# Nanobody variants against the NBR1 PB1 domain

The target is the PB1 domain of rat Next to BRCA1 gene 1 protein (NBR1).

Target sequence: QVTLNVTFKNETQSFLVSDPENTTWADVEAMVKVSFDLNTIQIKYLDEENEEISINSQGEYEEALKMANIKQGNQLQMQVHEG

Starting nanobody, numbered sequentially: QLQLVESGGGLVQAGGSLRLSCTASGRTYNMGWFRQGPGKEREFVARIAGSGSLLVYADSVKGRFTISRDNAKNTLYLQMNSLKSEDTAVYYCAASESEDYGSASPYDSWGKGTRVTVSS

Every structure and outcome here comes from computational prediction, not from an assay.

## R47V

It seems that R47V, placed in the starting design, is unfavorable to predicted binding. Binder Arg47 lies against target helix residues Met31 and Val34, which valine may be too short to reach. The variant has no reliable pose, and the starting design remains the current lead.

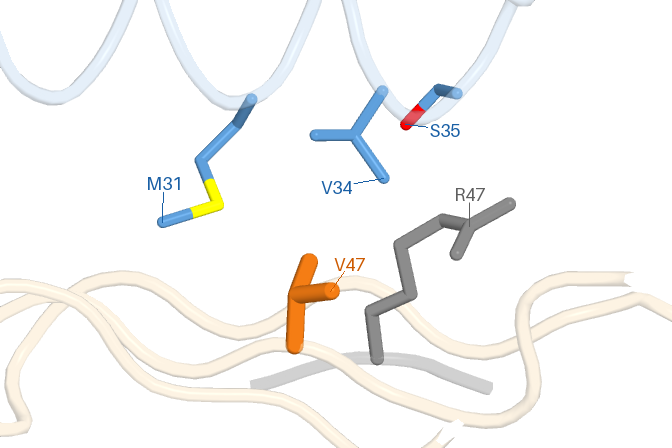
R47V near target Met31, Val34 and Ser35, with the old side chain gray, the new one orange and target residues blue. In every panel, a dashed line is a polar contact in that particular model; some don't hold up in repeat predictions, and the text doesn't count them.

## Y101W

Versus the current lead, Y101W is predicted to bind about equally well and is not kept. The larger ring retains target Val34 and trades Lys33 for Ala30 and Met31. New contacts with target Ser14 elsewhere bring no net benefit.

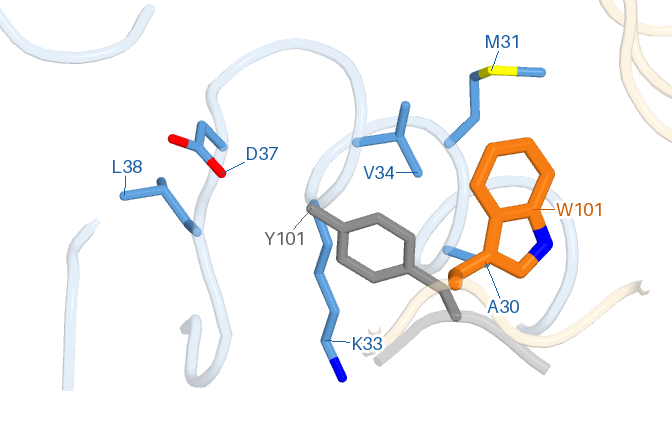
Y101W with target Ala30, Met31, Lys33, Val34, Asp37 and Leu38.

## R47N and V56L

With R47N and V56L, predicted affinity falls sharply. Both original side chains touch target Met31, so changing them together may disrupt a shared hydrophobic patch. The variant cannot be placed reliably, and the two effects cannot be separated.

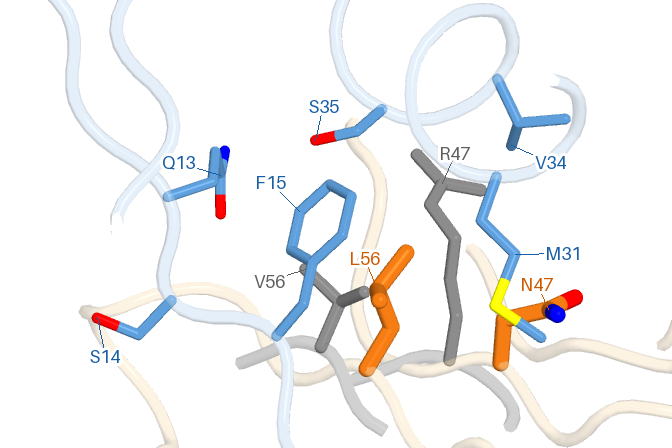
R47N and V56L near target Phe15, Met31 and Val34.

## L55A and V56Y

The pair L55A and V56Y appears unfavorable to modelled binding. In the lead, Leu55 forms a backbone hydrogen bond with target Leu16, while Val56 rests on target Phe15 and Met31. The variant's pose is too uncertain to show what survives.

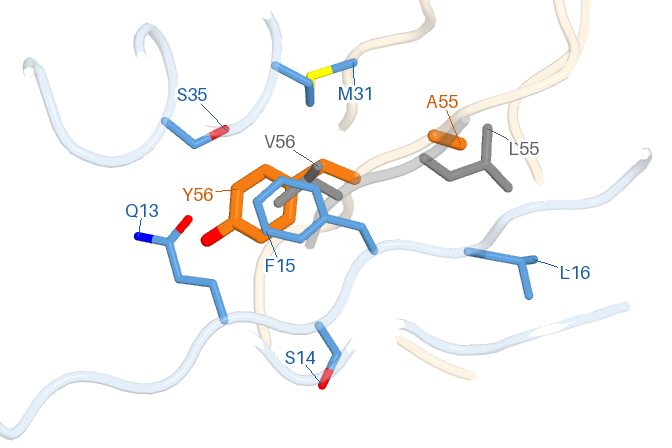
L55A and V56Y near target Phe15, Leu16 and Met31.

## R47Y

Versus the current lead, R47Y is predicted to bind far worse, and no dependable pose emerges. Size alone seems insufficient beside target Met31 and Val34, where arginine's flexible, charged chain may fit as a rigid ring cannot.

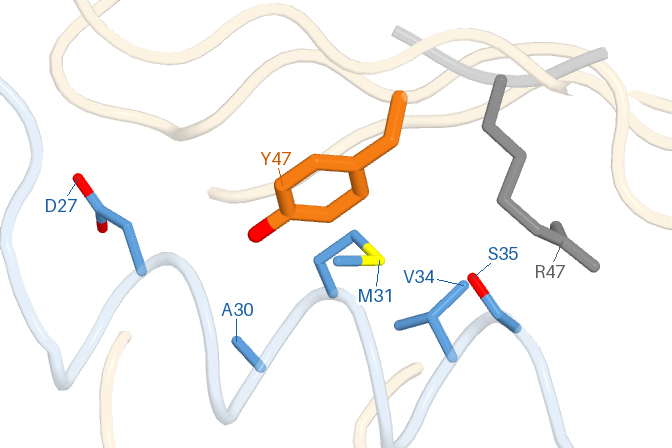
R47Y with target Asp27, Ala30, Met31, Val34 and Ser35.

## V56Y

With V56Y alone, predicted affinity stays about where it was, and the lead is unchanged. Tyrosine keeps target Phe15, exchanges Met31 for Gln13 and Ser14, and hydrogen-bonds to Gln13, while binder Leu54 loses target Phe15. This even trade suggests that the earlier pair suffers from L55A, alone or in combination.

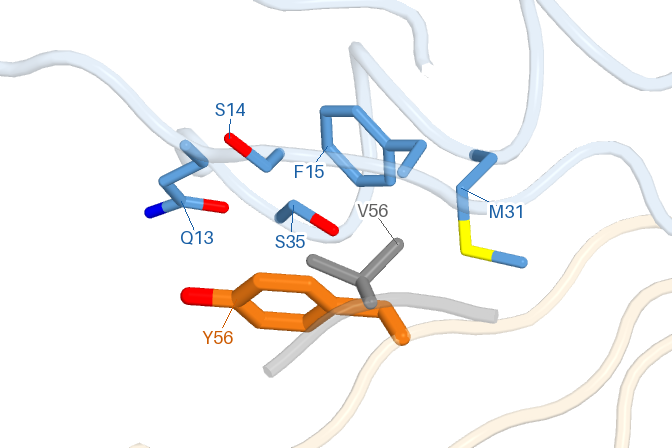
V56Y near target Gln13, Ser14, Phe15 and Met31.

## L54N

It seems that L54N is highly unfavorable to predicted binding. Binder Leu54 nestles among target Phe15, Thr23, Asp27, Val28 and Met31. A polar amide probably suits this largely hydrophobic pocket poorly, although there is no trustworthy pose to confirm it.

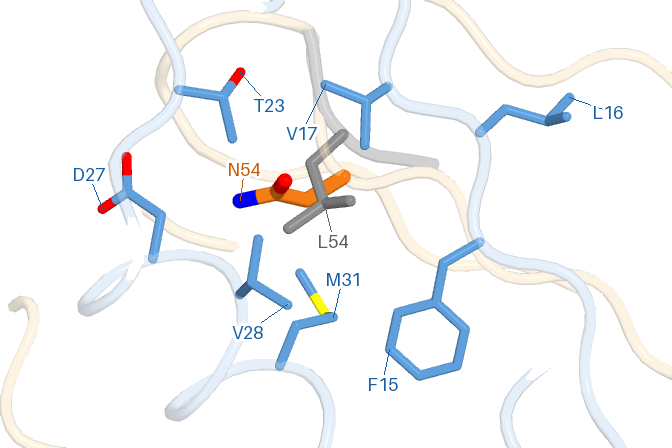
L54N laid onto the lead's pose, near target Phe15, Thr23, Asp27, Val28 and Met31.

## Y101A

Versus the current lead, Y101A is expected to bind about as well and is not adopted. Alanine gives up target Lys33 and Val34, while binder Arg47 gains a hydrogen bond to target Ser35. The ring appears dispensable in this background.

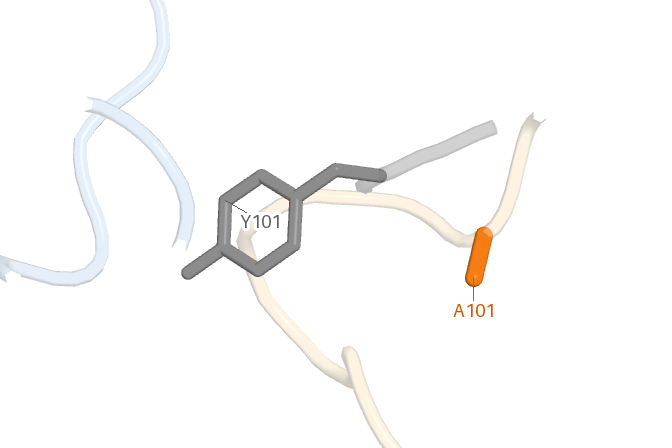
Y101A with the old binder laid onto the new pose and no target residue close enough to draw.

## N30M and L54Q

With N30M and L54Q, computed affinity drops steeply and the pose becomes uncertain. Binder Asn30 only grazes target Met31, whereas Leu54 fills the pocket. By analogy with L54N, the polar glutamine is the likelier cause, but this step does not isolate it.

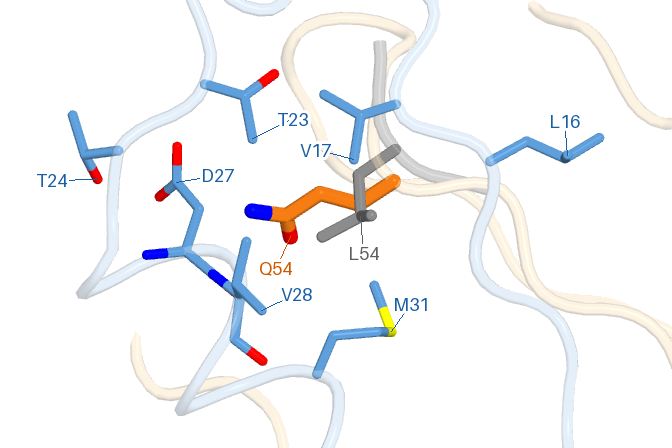
L54Q laid onto the lead's pose, near target Thr23, Asp27, Val28 and Met31.

## L55T

Placed in the current lead, L55T appears favorable to predicted binding and is carried forward. The backbone hydrogen bond to target Leu16 is unchanged, so contacts do not explain the gain. Beta-branched threonine favors extended backbones and may steady the pairing with this target strand, which alanine would do less well.

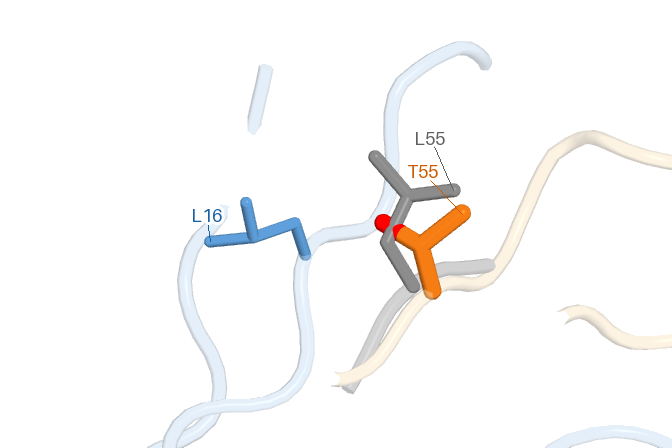
L55T beside target Leu16.

## S53R and Y107P

Versus the new lead, the variant with S53R and Y107P is predicted to bind far worse. Arg53 gains a salt bridge to target Asp19 but loses serine's hydrogen bond to target Thr23. Binder positions 101, 106 and 107 all lose touch with target Val34, and Leu54 leaves target Asp27. Proline may distort the binder's loop, though either mutation could contribute.

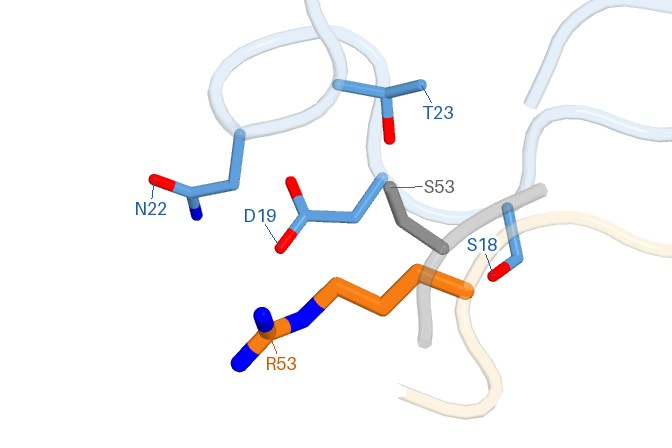
S53R with target Ser18, Asp19, Asn22 and Thr23.

## V56Y and P106A

With V56Y and P106A, modelled affinity falls. Tyr56 again turns toward target Gln13, Ala106 lacks proline's contact with target Val34, and binder Tyr57 loses target Leu16. Since V56Y alone is neutral in the starting design, P106A is the more plausible cause, although it is untested alone.

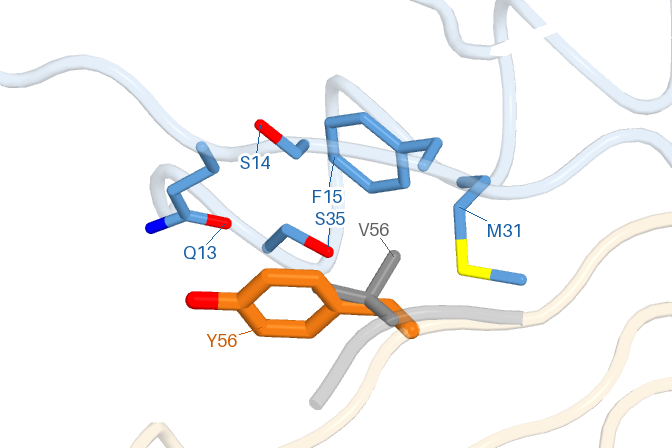
V56Y near target Gln13, Ser14, Phe15 and Met31.

## N30L and S53G

Together, N30L and S53G seem highly favorable to predicted binding, and both enter the lead. Leu30 packs against target Met31 and Val34, which asparagine only brushes. Gly53 retains backbone pairing with target Ser18 but gives up Asp19 and Thr23. Better hydrophobic coverage and greater backbone freedom could each help, and their shares are unknown.

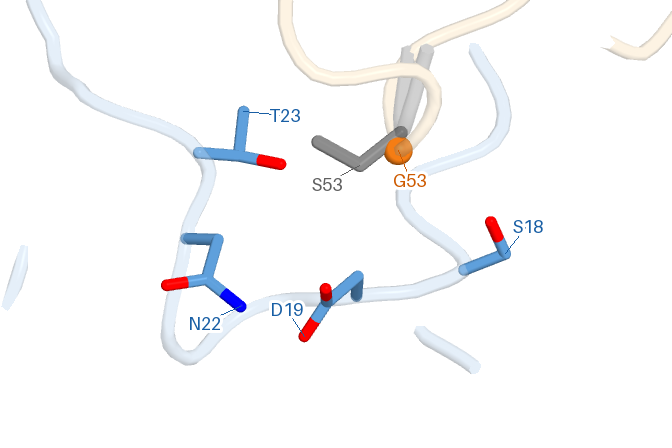
S53G with target Ser18, Asp19, Asn22 and Thr23.

## E97T

Versus the current lead, E97T is predicted to bind about equally well and is left out. Neither side chain makes a lasting contact with the target, consistent with a position outside the interface.

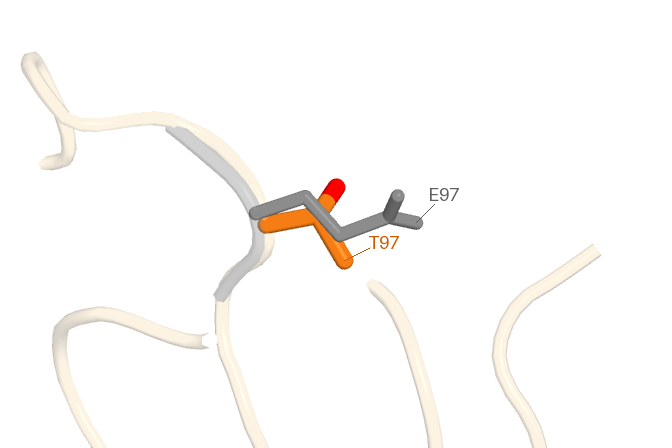
E97T, with no target residue near enough to draw.

## Y101L and A104L

With Y101L and A104L, expected affinity falls. Leu101 keeps tyrosine's contacts with target Ala30 and Val34. Leu104 leans on target Asp37, where alanine only skims Asp37 and Asn39. A larger hydrophobic group may suit this polar loop poorly, but the contacts single out neither mutation.

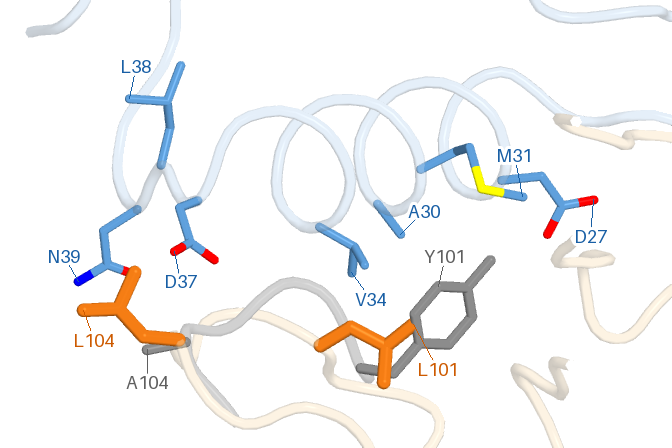
Y101L and A104L near target Ala30, Val34, Asp37 and Asn39.

## A49N

It seems that A49N is favorable to predicted binding, and it joins the lead. Like alanine, Asn49 lightly touches target Met31, and it also just reaches Asp27. Binder Gly53 gains a further backbone hydrogen bond to target Ser18. The amide may suit the pocket's polar rim, though such light contacts explain little.

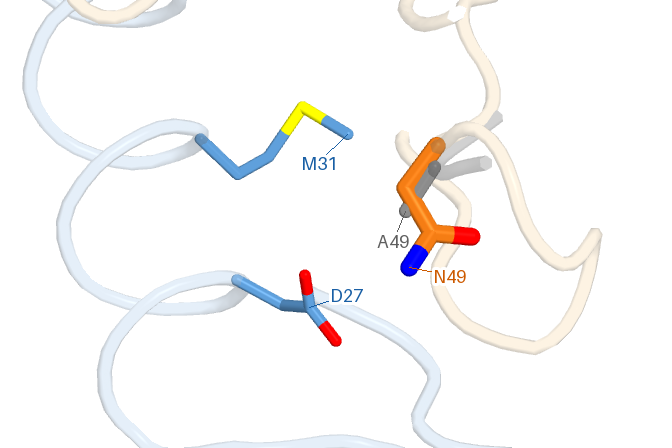
A49N with target Asp27 and Met31.

## L30P and G53S

Versus the current lead, the variant with L30P and G53S is computed to bind far worse. Ser53 recovers target Asp19 and Thr23, but Pro30 abandons target Met31 and Val34. Binder Leu54 also loses target Thr23 and Asp27, and binder Ala104 loses target Asp37. Reduced helix coverage is a plausible cause, though the mutations are not separated.

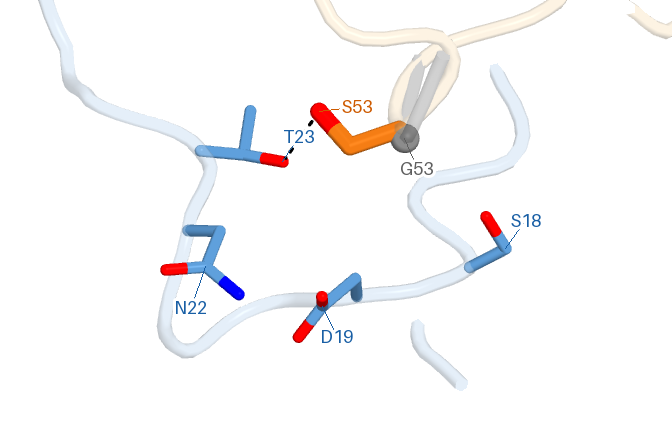
G53S with target Ser18, Asp19, Asn22 and Thr23.

## Y101F

With Y101F, predicted affinity falls sharply, so Tyr101 stays. Phenylalanine keeps target Val34 but not Ala30. Elsewhere, binder Leu30, Tyr57 and Ala104 lose contacts, while new ones form with target Gln13, Ser14 and Leu38. Because alanine and tryptophan are tolerated in the starting design, a simple need for the hydroxyl does not fit. The effect may depend on the background, and its size is unexplained.

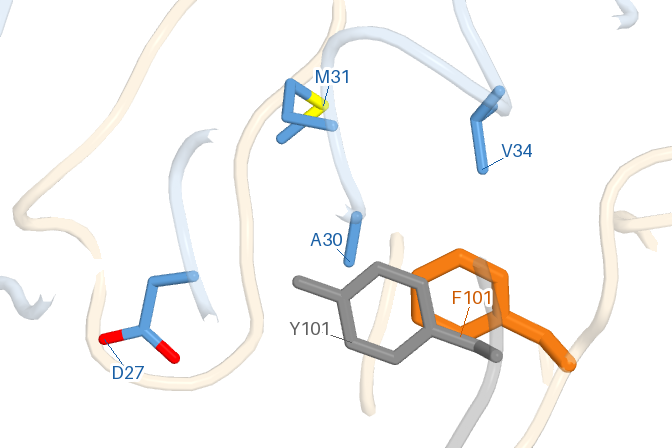
Y101F with target Asp27, Ala30, Met31 and Val34.

## N30L, A49N, S53G and L55T combined

The best design carries these four mutations and is predicted to bind far better than the start, with a confidently modelled interface.

Final sequence: QLQLVESGGGLVQAGGSLRLSCTASGRTYLMGWFRQGPGKEREFVARINGSGGLTVYADSVKGRFTISRDNAKNTLYLQMNSLKSEDTAVYYCAASESEDYGSASPYDSWGKGTRVTVSS

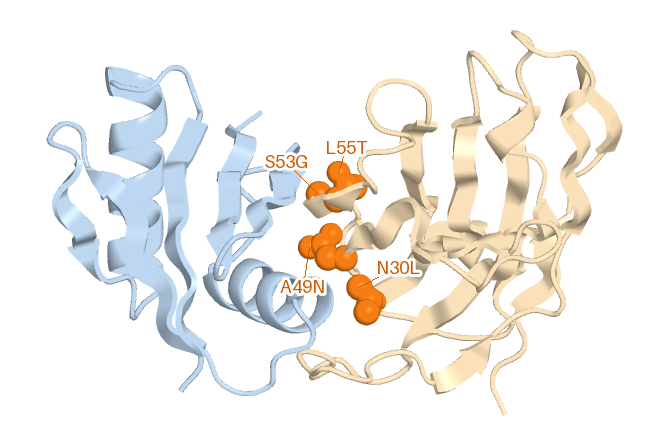
The final complex, with the target pale blue, the binder pale orange and side chains that differ from the start as orange spheres.

The predictions favor a binder that covers the target's helix with nonpolar surface. Binder Leu54 fills the pocket between strand and helix, Val56 bridges target Phe15 and Met31, and Leu30 and the long Arg47 side chain cover target Met31 and Val34. Binder Pro106 and Tyr101 also meet target Val34, and tyrosine is the safest choice at 101 in the later leads.

They also favor backbone pairing with target Leu16 and Ser18, supplied here by strand-forming Thr55 and flexible Gly53, along with a small polar residue at binder position 49.

The changes they disfavor are polar amides at binder position 54 and shorter or aromatic replacements for Arg47. On evidence from paired mutations only, they also argue against proline at 30 or 107, alanine at 55 or 106, and leucine at 104. An added salt bridge or hydrogen bond does not ensure better predicted binding when packing on the helix is lost.